An aspartate stands out at this site on a gammaproteobacterial acylphosphatase, heading a run of acidic residues along a strand that lies beside a helix. The binder was an antibody Fv, with VH and VL each numbered sequentially. All structures and changes in binding described here were predicted by computation, and none was confirmed by measurement.

Target sequence: MYCVKGFVSGRVQGVGFRYFVGRHADTHQLHGYARNLADGRVEFLLQGDKVSVQRVLEQIHRGPSYAKVNDVEVEEIEASEIESRFLTF

Starting design: VH: EVQLVESGGGLVQPGGSLRLSCAASGFTFNKGPTHWVRQAPGKGLEWVASISYSGSRTYYADSVKGRFTISADTSKNTAYLQMNSLRAEDTAVYYCARGDGGIVGFGFEYWGQGTLVTVSS VL: DIQMTQSPSSLSASVGDRVTITCRASQSIFSSLAWYQQKPGKAPKLLIYSADDLQSGVPSRFSGSRSGTDFTLTISSLQPEDFATYYCQQSRRTRRRTFGQGTKVEIK

Predicted complex (target, then binder):
């Protein structure tokens, strides 16, 4: 079980970014969350199969059509007991 | 084919300045960070600096903070290392390196050939 | 910064020997460790990522393992082309990826 926490910078709030991450996470059977931060970034957590996490990270670097991704910062963290579905907030 | 090519190395006096370039090509994946790693003659590898693809976030080793500035030009797919107030201990081969899309745990799969910086009187 | 302490600094071995190199992280990095091989005058070459995953094109005689903050590179049967310097690197974060001091593997 592989888990990463990350932050996306750029024009990433109010552009459907969290929904975009959630849809890709669901497609690859990942757990975690995406949330807007007060500083304008989106925070995400992805947990599941390492290859599947990599595929979603590739999509996060791209972002949805209306987003502009300036930076993606990622850190491996300890995997934990998982919520049953991906959360956005 | 993925390529990283450093340039801009040379001989410079202490207190002088030099600007290194790292031109990237052939990446079919995301726009992950670029790193500078140096190796003094006969010594090990030392991480120097990192920059996000867009240039918006930068990080430096304590040994170079305040003297070196990393930057990027996304239109040229090139990162730069501006080295000021150079000292003899900055003498090294400078490599640029990238991992696969900035994914943690994956190490630096791609390295340039290195460019030599010599700081001496 | 996360410090990586590598040992030994050098070792002598013969072709066919089993070689073990260790690296200790100053704090937890989970599985986020890479191993590199470097020959004189050349850039480092990635051997192992994520502690125990073999990079494409690297011979299966190379393997990695982890016990807590201690990491091991093993060469099961040393070959003539394996005489080189080996570095570990923590890669827990996208940036600030620091290296061990290196281990020089020399012919006995």
């Amino acid at each position: 079980m592989y888990c990463v926490k990350g932050f996306v910078s750029g024009r990433v709030q109010g552009v459907g970014f969290r929904y975009f991450v959630g849809r890709h996470a669901d497609t690859h059977q990942l757990h975690g969350y995406a949330r807007n931060l007060a500083d304008g970034r989106v925070e995400f957590l992805l947990q599941g199969d390492k290859v599947s996490v990599q595929r979603v990270l590739e999509q996060i670097h791209r972002g949805p059509s209306y987003a502009k991704v300036n930076d993606v910062e990622v850190e491996e963290i300890e995997a934990s007991e998982i919520e049953s579905r991906f959360l956005t907030f | 084919e993925v390529q990283l090519v450093e340039s801009g190395g040379g001989l410079v006096q202490p207190g002088g300045s030099l600007r290194l370039s790292c031109a990237a090509s052939g990446f079919t994946f995301n726009k992950g960070p670029t790193h500078w790693v140096r190796q003094a003659p006969g010594k090990g590898l030392e991480w120097v600096a990192s920059i996000s693809y867009s240039g918006s976030r930068t990080y430096y080793a304590d040994s170079v903070k305040g003297r070196f500035t990393i930057s990027a030009d996304t239109s040229k797919n090139t990162a730069y290392l501006q080295m000021n107030s150079l000292r003899a201990e900055d003498t090294a081969v400078y490599y640029c390196a990238r991992g696969d899309g900035g994914i943690v745990g994956f190490g630096f799969e791609y390295w340039g050939q290195g460019t030599l910086v010599t700081v001496s009187s | 910064d996360i410090q990586m302490t590598q040992s030994p600094s050098s070792l002598s071995a013969s072709v066919g020997d089993r070689v073990t190199i260790t690296c200790r992280a100053s704090q937890s990095i989970f599985s986020s460790l890479a191993w590199y091989q470097q020959k004189p005058g050349k850039a480092p070459k990635l051997l192992i990522y994520s502690a125990d995953d073999l990079q494409s094109g690297v011979p299966s005689r190379f393997s990695g393992s982890r016990s807590g903050t201690d990491f091991t590179l093993t060469i099961s049967s040393l070959q003539p082309e394996d005489f080189a310097t080996y570095y570990c690197q923590q890669s827990r974060r996208t940036r600030r990826r620091t290296f061990g001091q290196g281990t020089k593997v020399e012919i006995k």

In the starting model, CDR-H2 met that aspartate, the target's Asp71, while CDR-L3 and CDR-L1 followed the strand from Glu73 toward Glu78. CDR-H3 reached both strand and helix. Below, binder residues are marked VH or VL, and unmarked residues belong to the target.

## Round 1: VH 57 and 103

With VH Arg57 to Tyr and VH Ile103 to Val, the binder was predicted to bind about as tightly as before. In CDR-H2, the arginine had formed salt bridges with Asp71 and Glu73, whereas tyrosine simply rested against Asp71. Relief of repulsion from nearby Arg41 may have offset that loss. In CDR-H3, valine kept isoleucine's contacts with Gln54 and Leu57. The starting design remained the current lead.

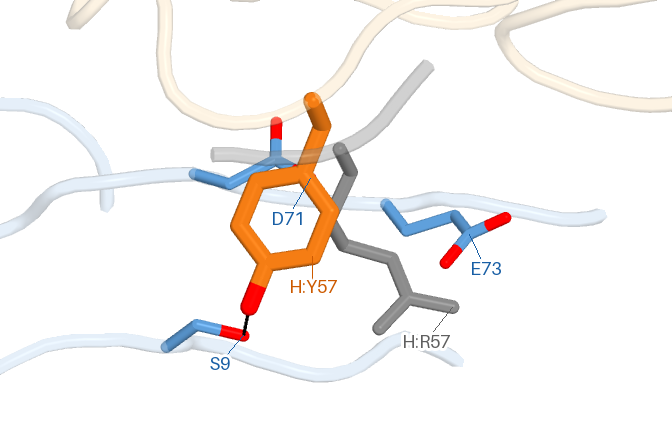
VH Arg57 to Tyr near Asp71 and Glu73, with the old side chain gray, the new one orange and target residues blue. Dashes in these pictures mark polar contacts in a single prediction; some don't hold up in repeat predictions, and the text doesn't count them.

## Round 2: VH 104

According to the structural model, VH Val104 to Leu left binding essentially unaffected. This CDR-H3 valine had lain against Val74, Glu75 and Glu76, with a backbone hydrogen bond to Tyr2. Leucine made no lasting contact, and bonds to Asn70, His61 and Asp71 lapsed elsewhere. The contacts do not explain why this cost so little. It was not adopted.

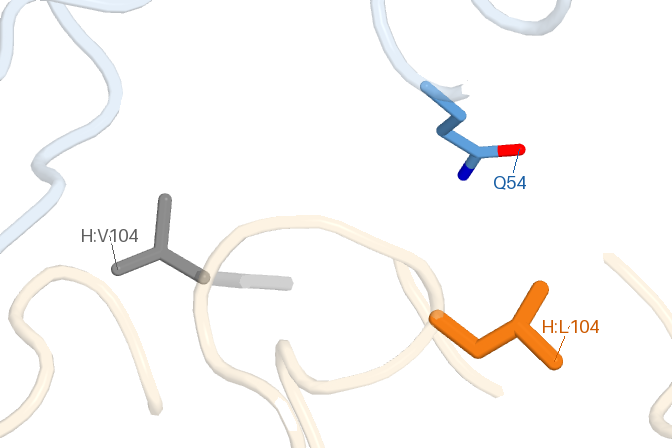
VH Val104 to Leu near Gln54, with the old binder laid onto the new pose.

## Round 3: VH 31 and VL 94

VH Lys31 to Glu and VL Thr94 to Arg likely made the binder far looser than the current lead in the prediction. The CDR-H1 lysine had only grazed His61, while the CDR-L3 threonine had hydrogen-bonded to the backbone of Val74. The variant could not be placed reliably and was dropped. Added negative charge near an acidic strand, or added bulk against its backbone, could be responsible.

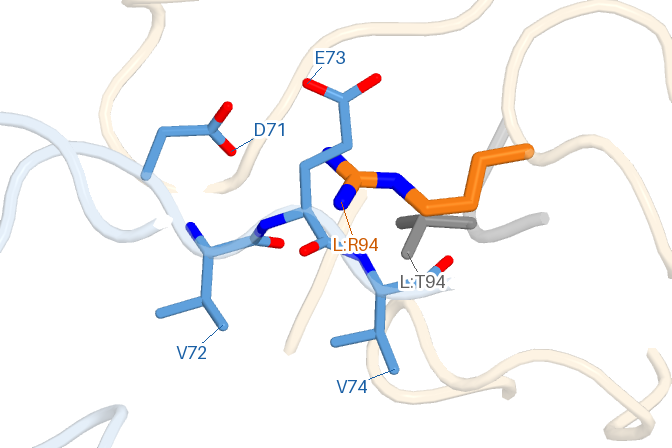
VL Thr94 to Arg beside Asp71 through Val74, with the variant laid onto the earlier pose.

## Round 4: VH 52

With VH Ser52 to Arg, the modelled binder appeared to bind less tightly, and the substitution was discarded. The CDR-H2 serine had sat against Asp71, and the variant had no trustworthy pose. Arginine complements aspartate in charge, but this position may lack room for it.

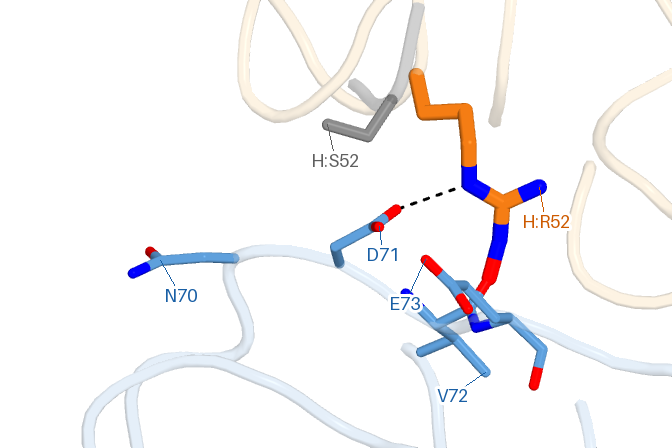
VH Ser52 to Arg beside Asn70 through Glu73.

## Round 5: VL 29

According to the model, VL Ile29 to Met decreased binding. The isoleucine only brushed Glu76, and the variant's placement was uncertain, so contacts offer little explanation. The branched side chain may support CDR-L1 from within, and it was retained.

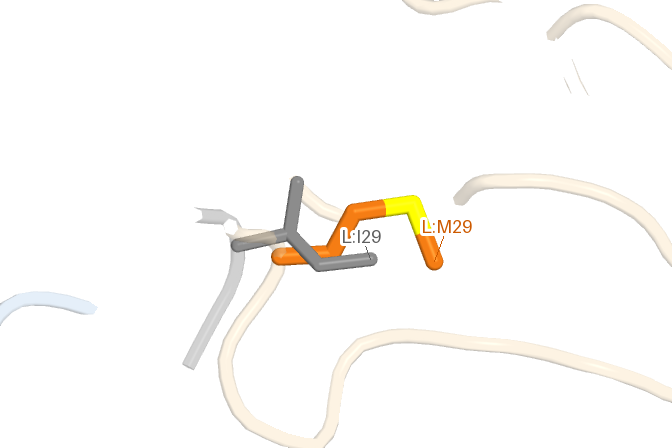
VL Ile29 to Met, with no target residue close enough to be drawn.

## Round 6: VL 95

VL Arg95 to Lys likely made the binder neither tighter nor looser in the prediction. This CDR-L3 arginine had paired with Asp71 and Glu73, and lysine kept only the bridge to Asp71. A new backbone hydrogen bond from VL Ser31 to Glu76 may have compensated. The current lead stood.

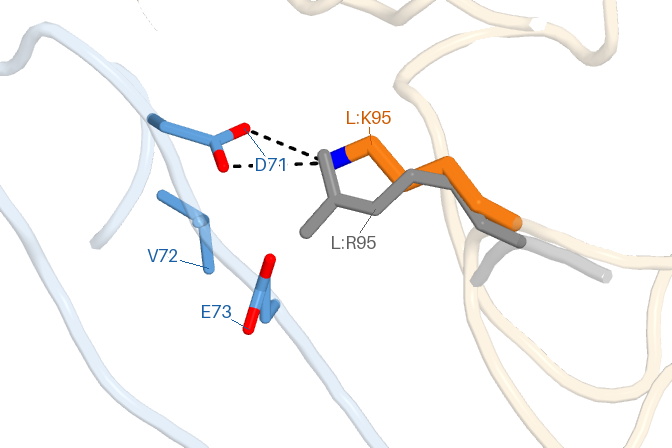
VL Arg95 to Lys beside Asp71, Val72 and Glu73.

## Round 7: VH 30 and VL 92

With VH Asn30 to Ser and VL Arg92 to Tyr, the binder was predicted to hold the target less tightly. The CDR-H1 asparagine had made no consistent contact. The CDR-L3 arginine had formed a salt bridge with Glu75, which tyrosine cannot do, and hydrogen bonds with the Glu76 backbone. No dependable pose emerged, and neither substitution could be blamed individually. The pair was set aside.

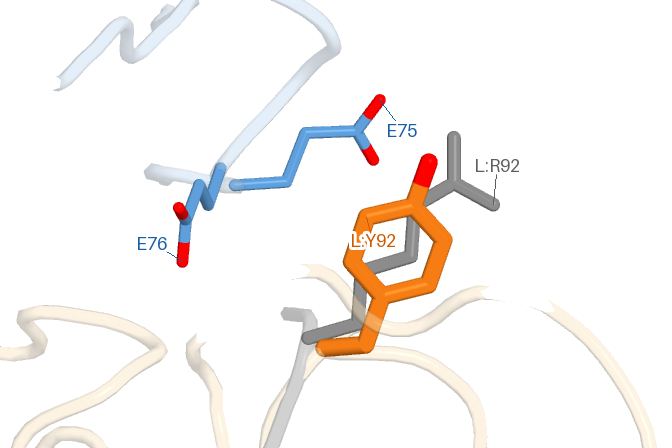
VL Arg92 to Tyr beside Glu75 and Glu76.

## Round 8: VH 104

According to the structural model, VH Val104 to Thr greatly increased binding, and this variant became the current lead. Threonine resembles valine in shape but carries a hydroxyl. It gave up valine's place on the strand and just grazed Gln54. Meanwhile, VH Lys31 settled against Val69 and Asp71 and gained a backbone hydrogen bond to His61, although VH Ser54 lost its bond to Asn70 and VL Arg95 its bridge to Asp71.

Leucine had also left the strand without benefit, so leaving was evidently not enough. The small polar residue may have allowed a reseating that brought CDR-H1 closer.

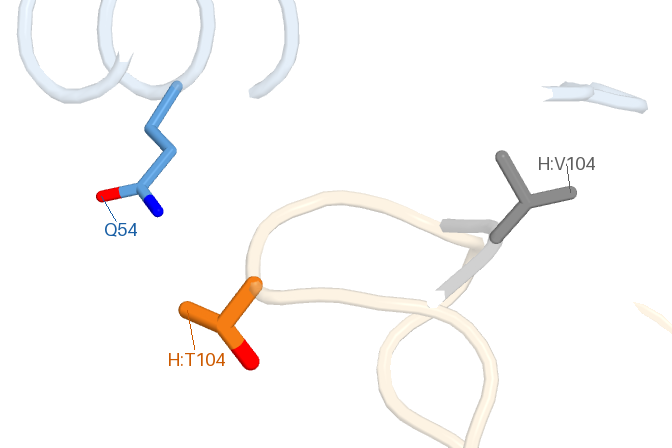
VH Val104 to Thr near Gln54, with the old binder laid onto the new pose.

## Round 9: VH 56

VH Ser56 to Tyr likely left predicted binding level with the current lead and was not kept. The CDR-H2 serine had hydrogen-bonded to Asp71. Tyrosine skimmed Asp39, Arg41, Asp71 and Glu73, perhaps trading a defined bond for diffuse contact of similar value.

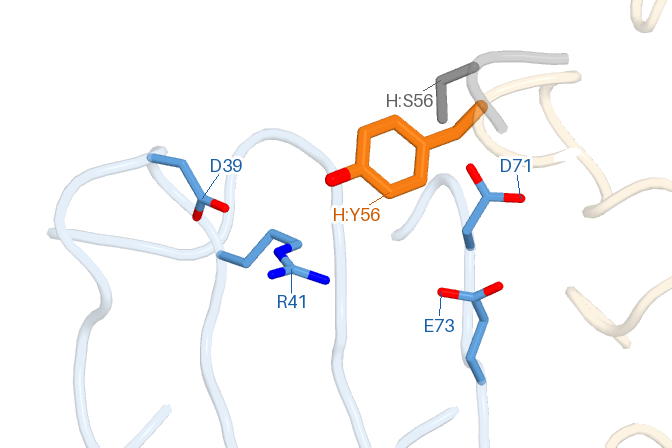
VH Ser56 to Tyr among Asp39, Arg41, Asp71 and Glu73.

## Round 10: VH 52 and 53

With VH Ser52 to Asn and VH Tyr53 to Trp, the modelled binder appeared to bind less tightly. Asparagine kept serine's contact with Asp71 and added hydrogen bonds to it and to the Asn70 backbone. Tryptophan lay against Val69 but lacked tyrosine's backbone bond to Asp71. VH Lys31 lost its hold on His61, Val69 and Asp71, suggesting that a bulkier CDR-H2 displaced CDR-H1. Both were dropped.

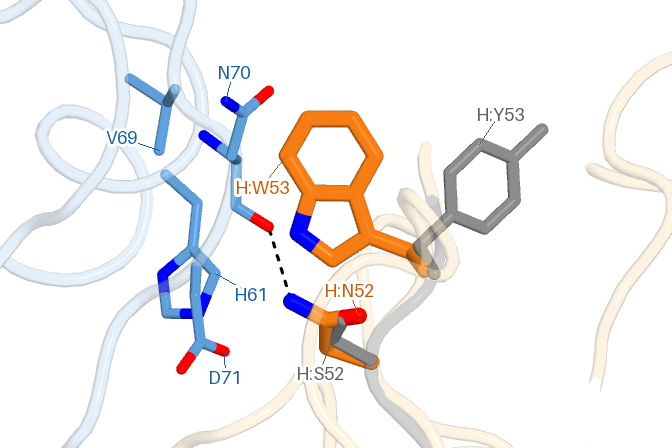
VH Ser52 to Asn and VH Tyr53 to Trp near His61 and Val69 through Asp71, with the old binder laid onto the new pose.

## Round 11: VH 102

According to the model, VH Gly102 to Pro sharply decreased binding, so glycine stayed. It had lightly touched Leu57 and Val74, whereas proline pressed on Leu57 and Glu58. VH Phe29 came away from Arg62, and VH Lys31 from His61 and Val69. Proline's rigid ring may have changed how CDR-H3 met the helix, lifting CDR-H1 off.

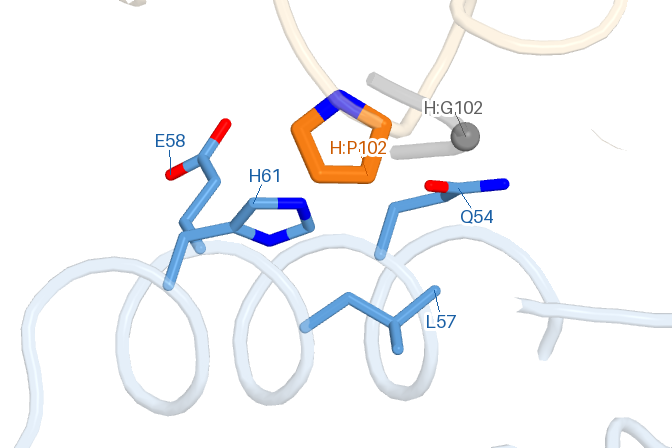
VH Gly102 to Pro near Gln54, Leu57, Glu58 and His61, with the old binder laid onto the new pose.

## Round 12: VH 106 and VL 30

VH Phe106 to Arg and VL Phe30 to Tyr likely made the binder much looser in the prediction, and neither was kept. In the current lead, the CDR-H3 phenylalanine covered Val74, Glu75 and Glu76. Arginine instead paired with Glu58 on the helix. The CDR-L1 tyrosine preserved contact with Glu76, Ile77 and Glu78, and VL Asp52 gained a bridge to Lys50, but VH Lys31 again lost contacts. The new charge pairs apparently could not replace the lost packing, though neither substitution was tested alone.

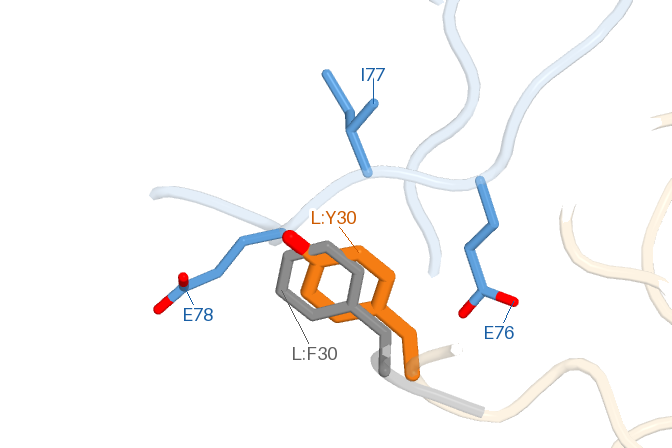
VL Phe30 to Tyr beside Glu76, Ile77 and Glu78.

## Round 13: VH 32

With VH Gly32 to Tyr, the binder was predicted to bind far less tightly. The CDR-H1 glycine had lain close to His61 and Val72, while tyrosine found no stable partner. CDR-H2 gained contacts with Asn70 and Asp71, but VH Lys31 slipped from His61, Val69 and Asp71. There was probably no room for a ring, and glycine was retained.

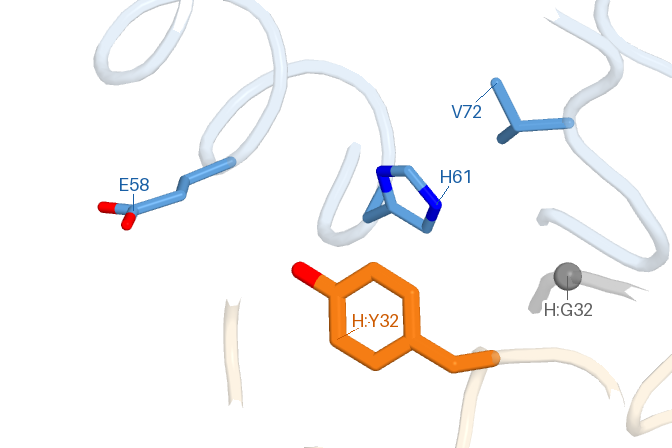
VH Gly32 to Tyr near Glu58, His61 and Val72.

## Round 14: VH 29

According to the structural model, VH Phe29 to Ile greatly decreased binding and was rejected. This CDR-H1 ring had rested against Arg62, and the variant could not be positioned with confidence. An aromatic face can interact favorably with arginine, which may be what isoleucine lacked.

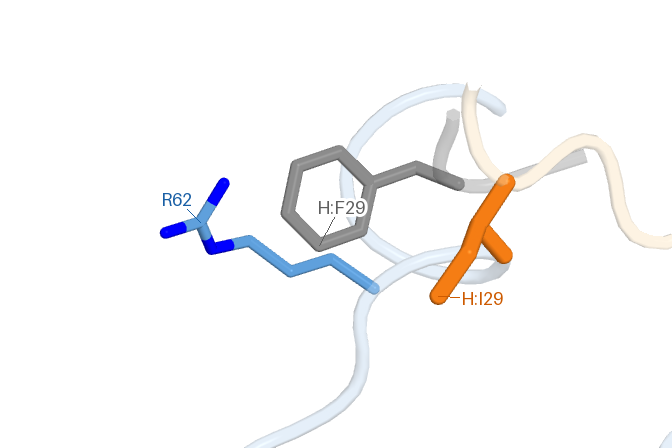
VH Phe29 to Ile near Arg62, with the variant laid onto the earlier pose.

## Round 15: VL 30

VL Phe30 to Leu likely made the binder tighter in the prediction, giving a new current lead. Leucine covered Glu76, Ile77 and Glu78 just as the ring had. VL Ser50 gained a backbone hydrogen bond to Lys50 and VL Asp52 a salt bridge to it, while VL Arg92 stopped packing against Glu75. The smaller hydrophobic residue may have let CDR-L2 approach the helix.

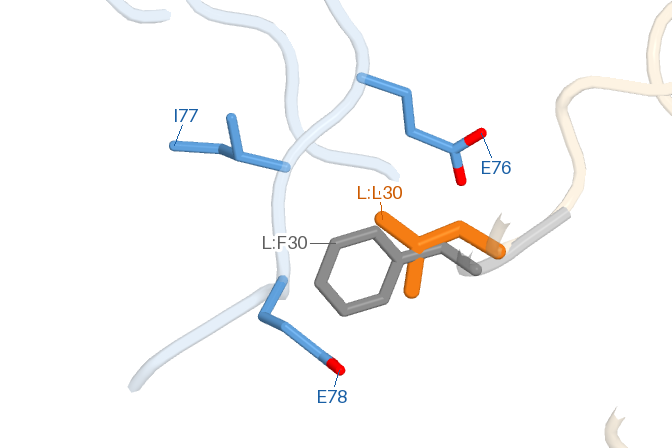
VL Phe30 to Leu beside Glu76, Ile77 and Glu78.

## Round 16: VH 31 and VL 92

With VH Lys31 to Asn and VL Arg92 to Tyr, the modelled binder appeared to bind more tightly, and both were carried forward. Asparagine kept lysine's backbone pairing with Val72, hydrogen-bonded to the backbones of His61 and Val69, and nestled against Val69 through Val72. VH Phe29 extended its contact to Glu58 and His61. Tyrosine gave up the Glu75 salt bridge and only brushed Glu76.

The contacts hint that the short amide drove the gain, but no variant isolated it. The same tyrosine had accompanied a predicted loss in round 7, with a different partner and background.

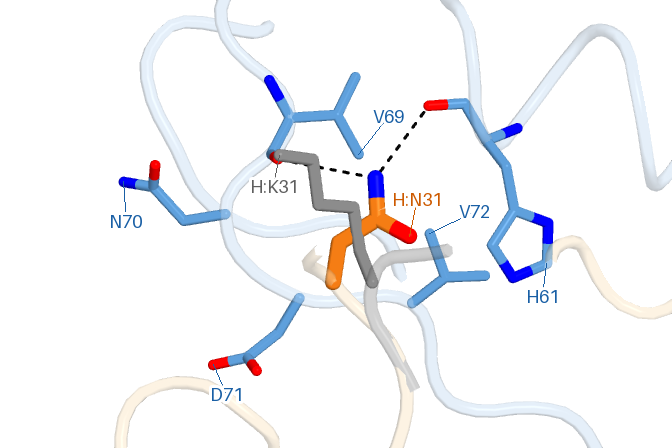
VH Lys31 to Asn among His61 and Val69 through Val72.

## What the target wants

The best design combined VH Lys31 to Asn, VH Val104 to Thr, VL Phe30 to Leu and VL Arg92 to Tyr. Its interface was modelled with confidence, and its predicted binding far exceeded the starting design's.

Final design: VH: EVQLVESGGGLVQPGGSLRLSCAASGFTFNNGPTHWVRQAPGKGLEWVASISYSGSRTYYADSVKGRFTISADTSKNTAYLQMNSLRAEDTAVYYCARGDGGITGFGFEYWGQGTLVTVSS VL: DIQMTQSPSSLSASVGDRVTITCRASQSILSSLAWYQQKPGKAPKLLIYSADDLQSGVPSRFSGSRSGTDFTLTISSLQPEDFATYYCQQSYRTRRRTFGQGTKVEIK

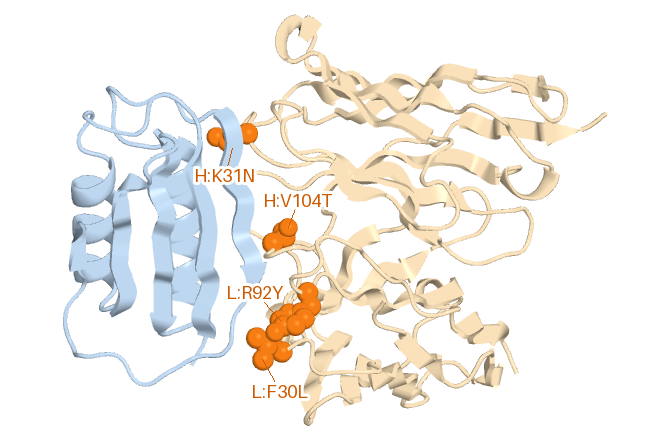
The final complex, with the target pale blue, the binder pale orange and side chains that differ from the start as orange spheres.

The predictions favor a CDR-H1 seated closely between helix and strand: an aromatic ring at VH 29 against Glu58, His61 and Arg62, a short hydrogen-bonding side chain at VH 31, and glycine at VH 32. They favor serine at VH 52, with the neighboring CDR-H2 residues hydrogen-bonding to Asp71. CDR-H3 did best with glycine at VH 102, threonine at VH 104 and phenylalanine at VH 106 over Val74 through Glu76. On VL, leucine at 30 suited Glu76 through Glu78, supported by serines at 31 and 32 bonding to Glu76 and by Asp53 pairing with Lys50.

The predictions argue against bulk at VH 32 or 52, proline at VH 102, and contacts gained at the expense of CDR-H1. Although the strand is acidic, no variant that added an arginine improved predicted binding, so the models favor close fit and backbone hydrogen bonds over extra positive charge.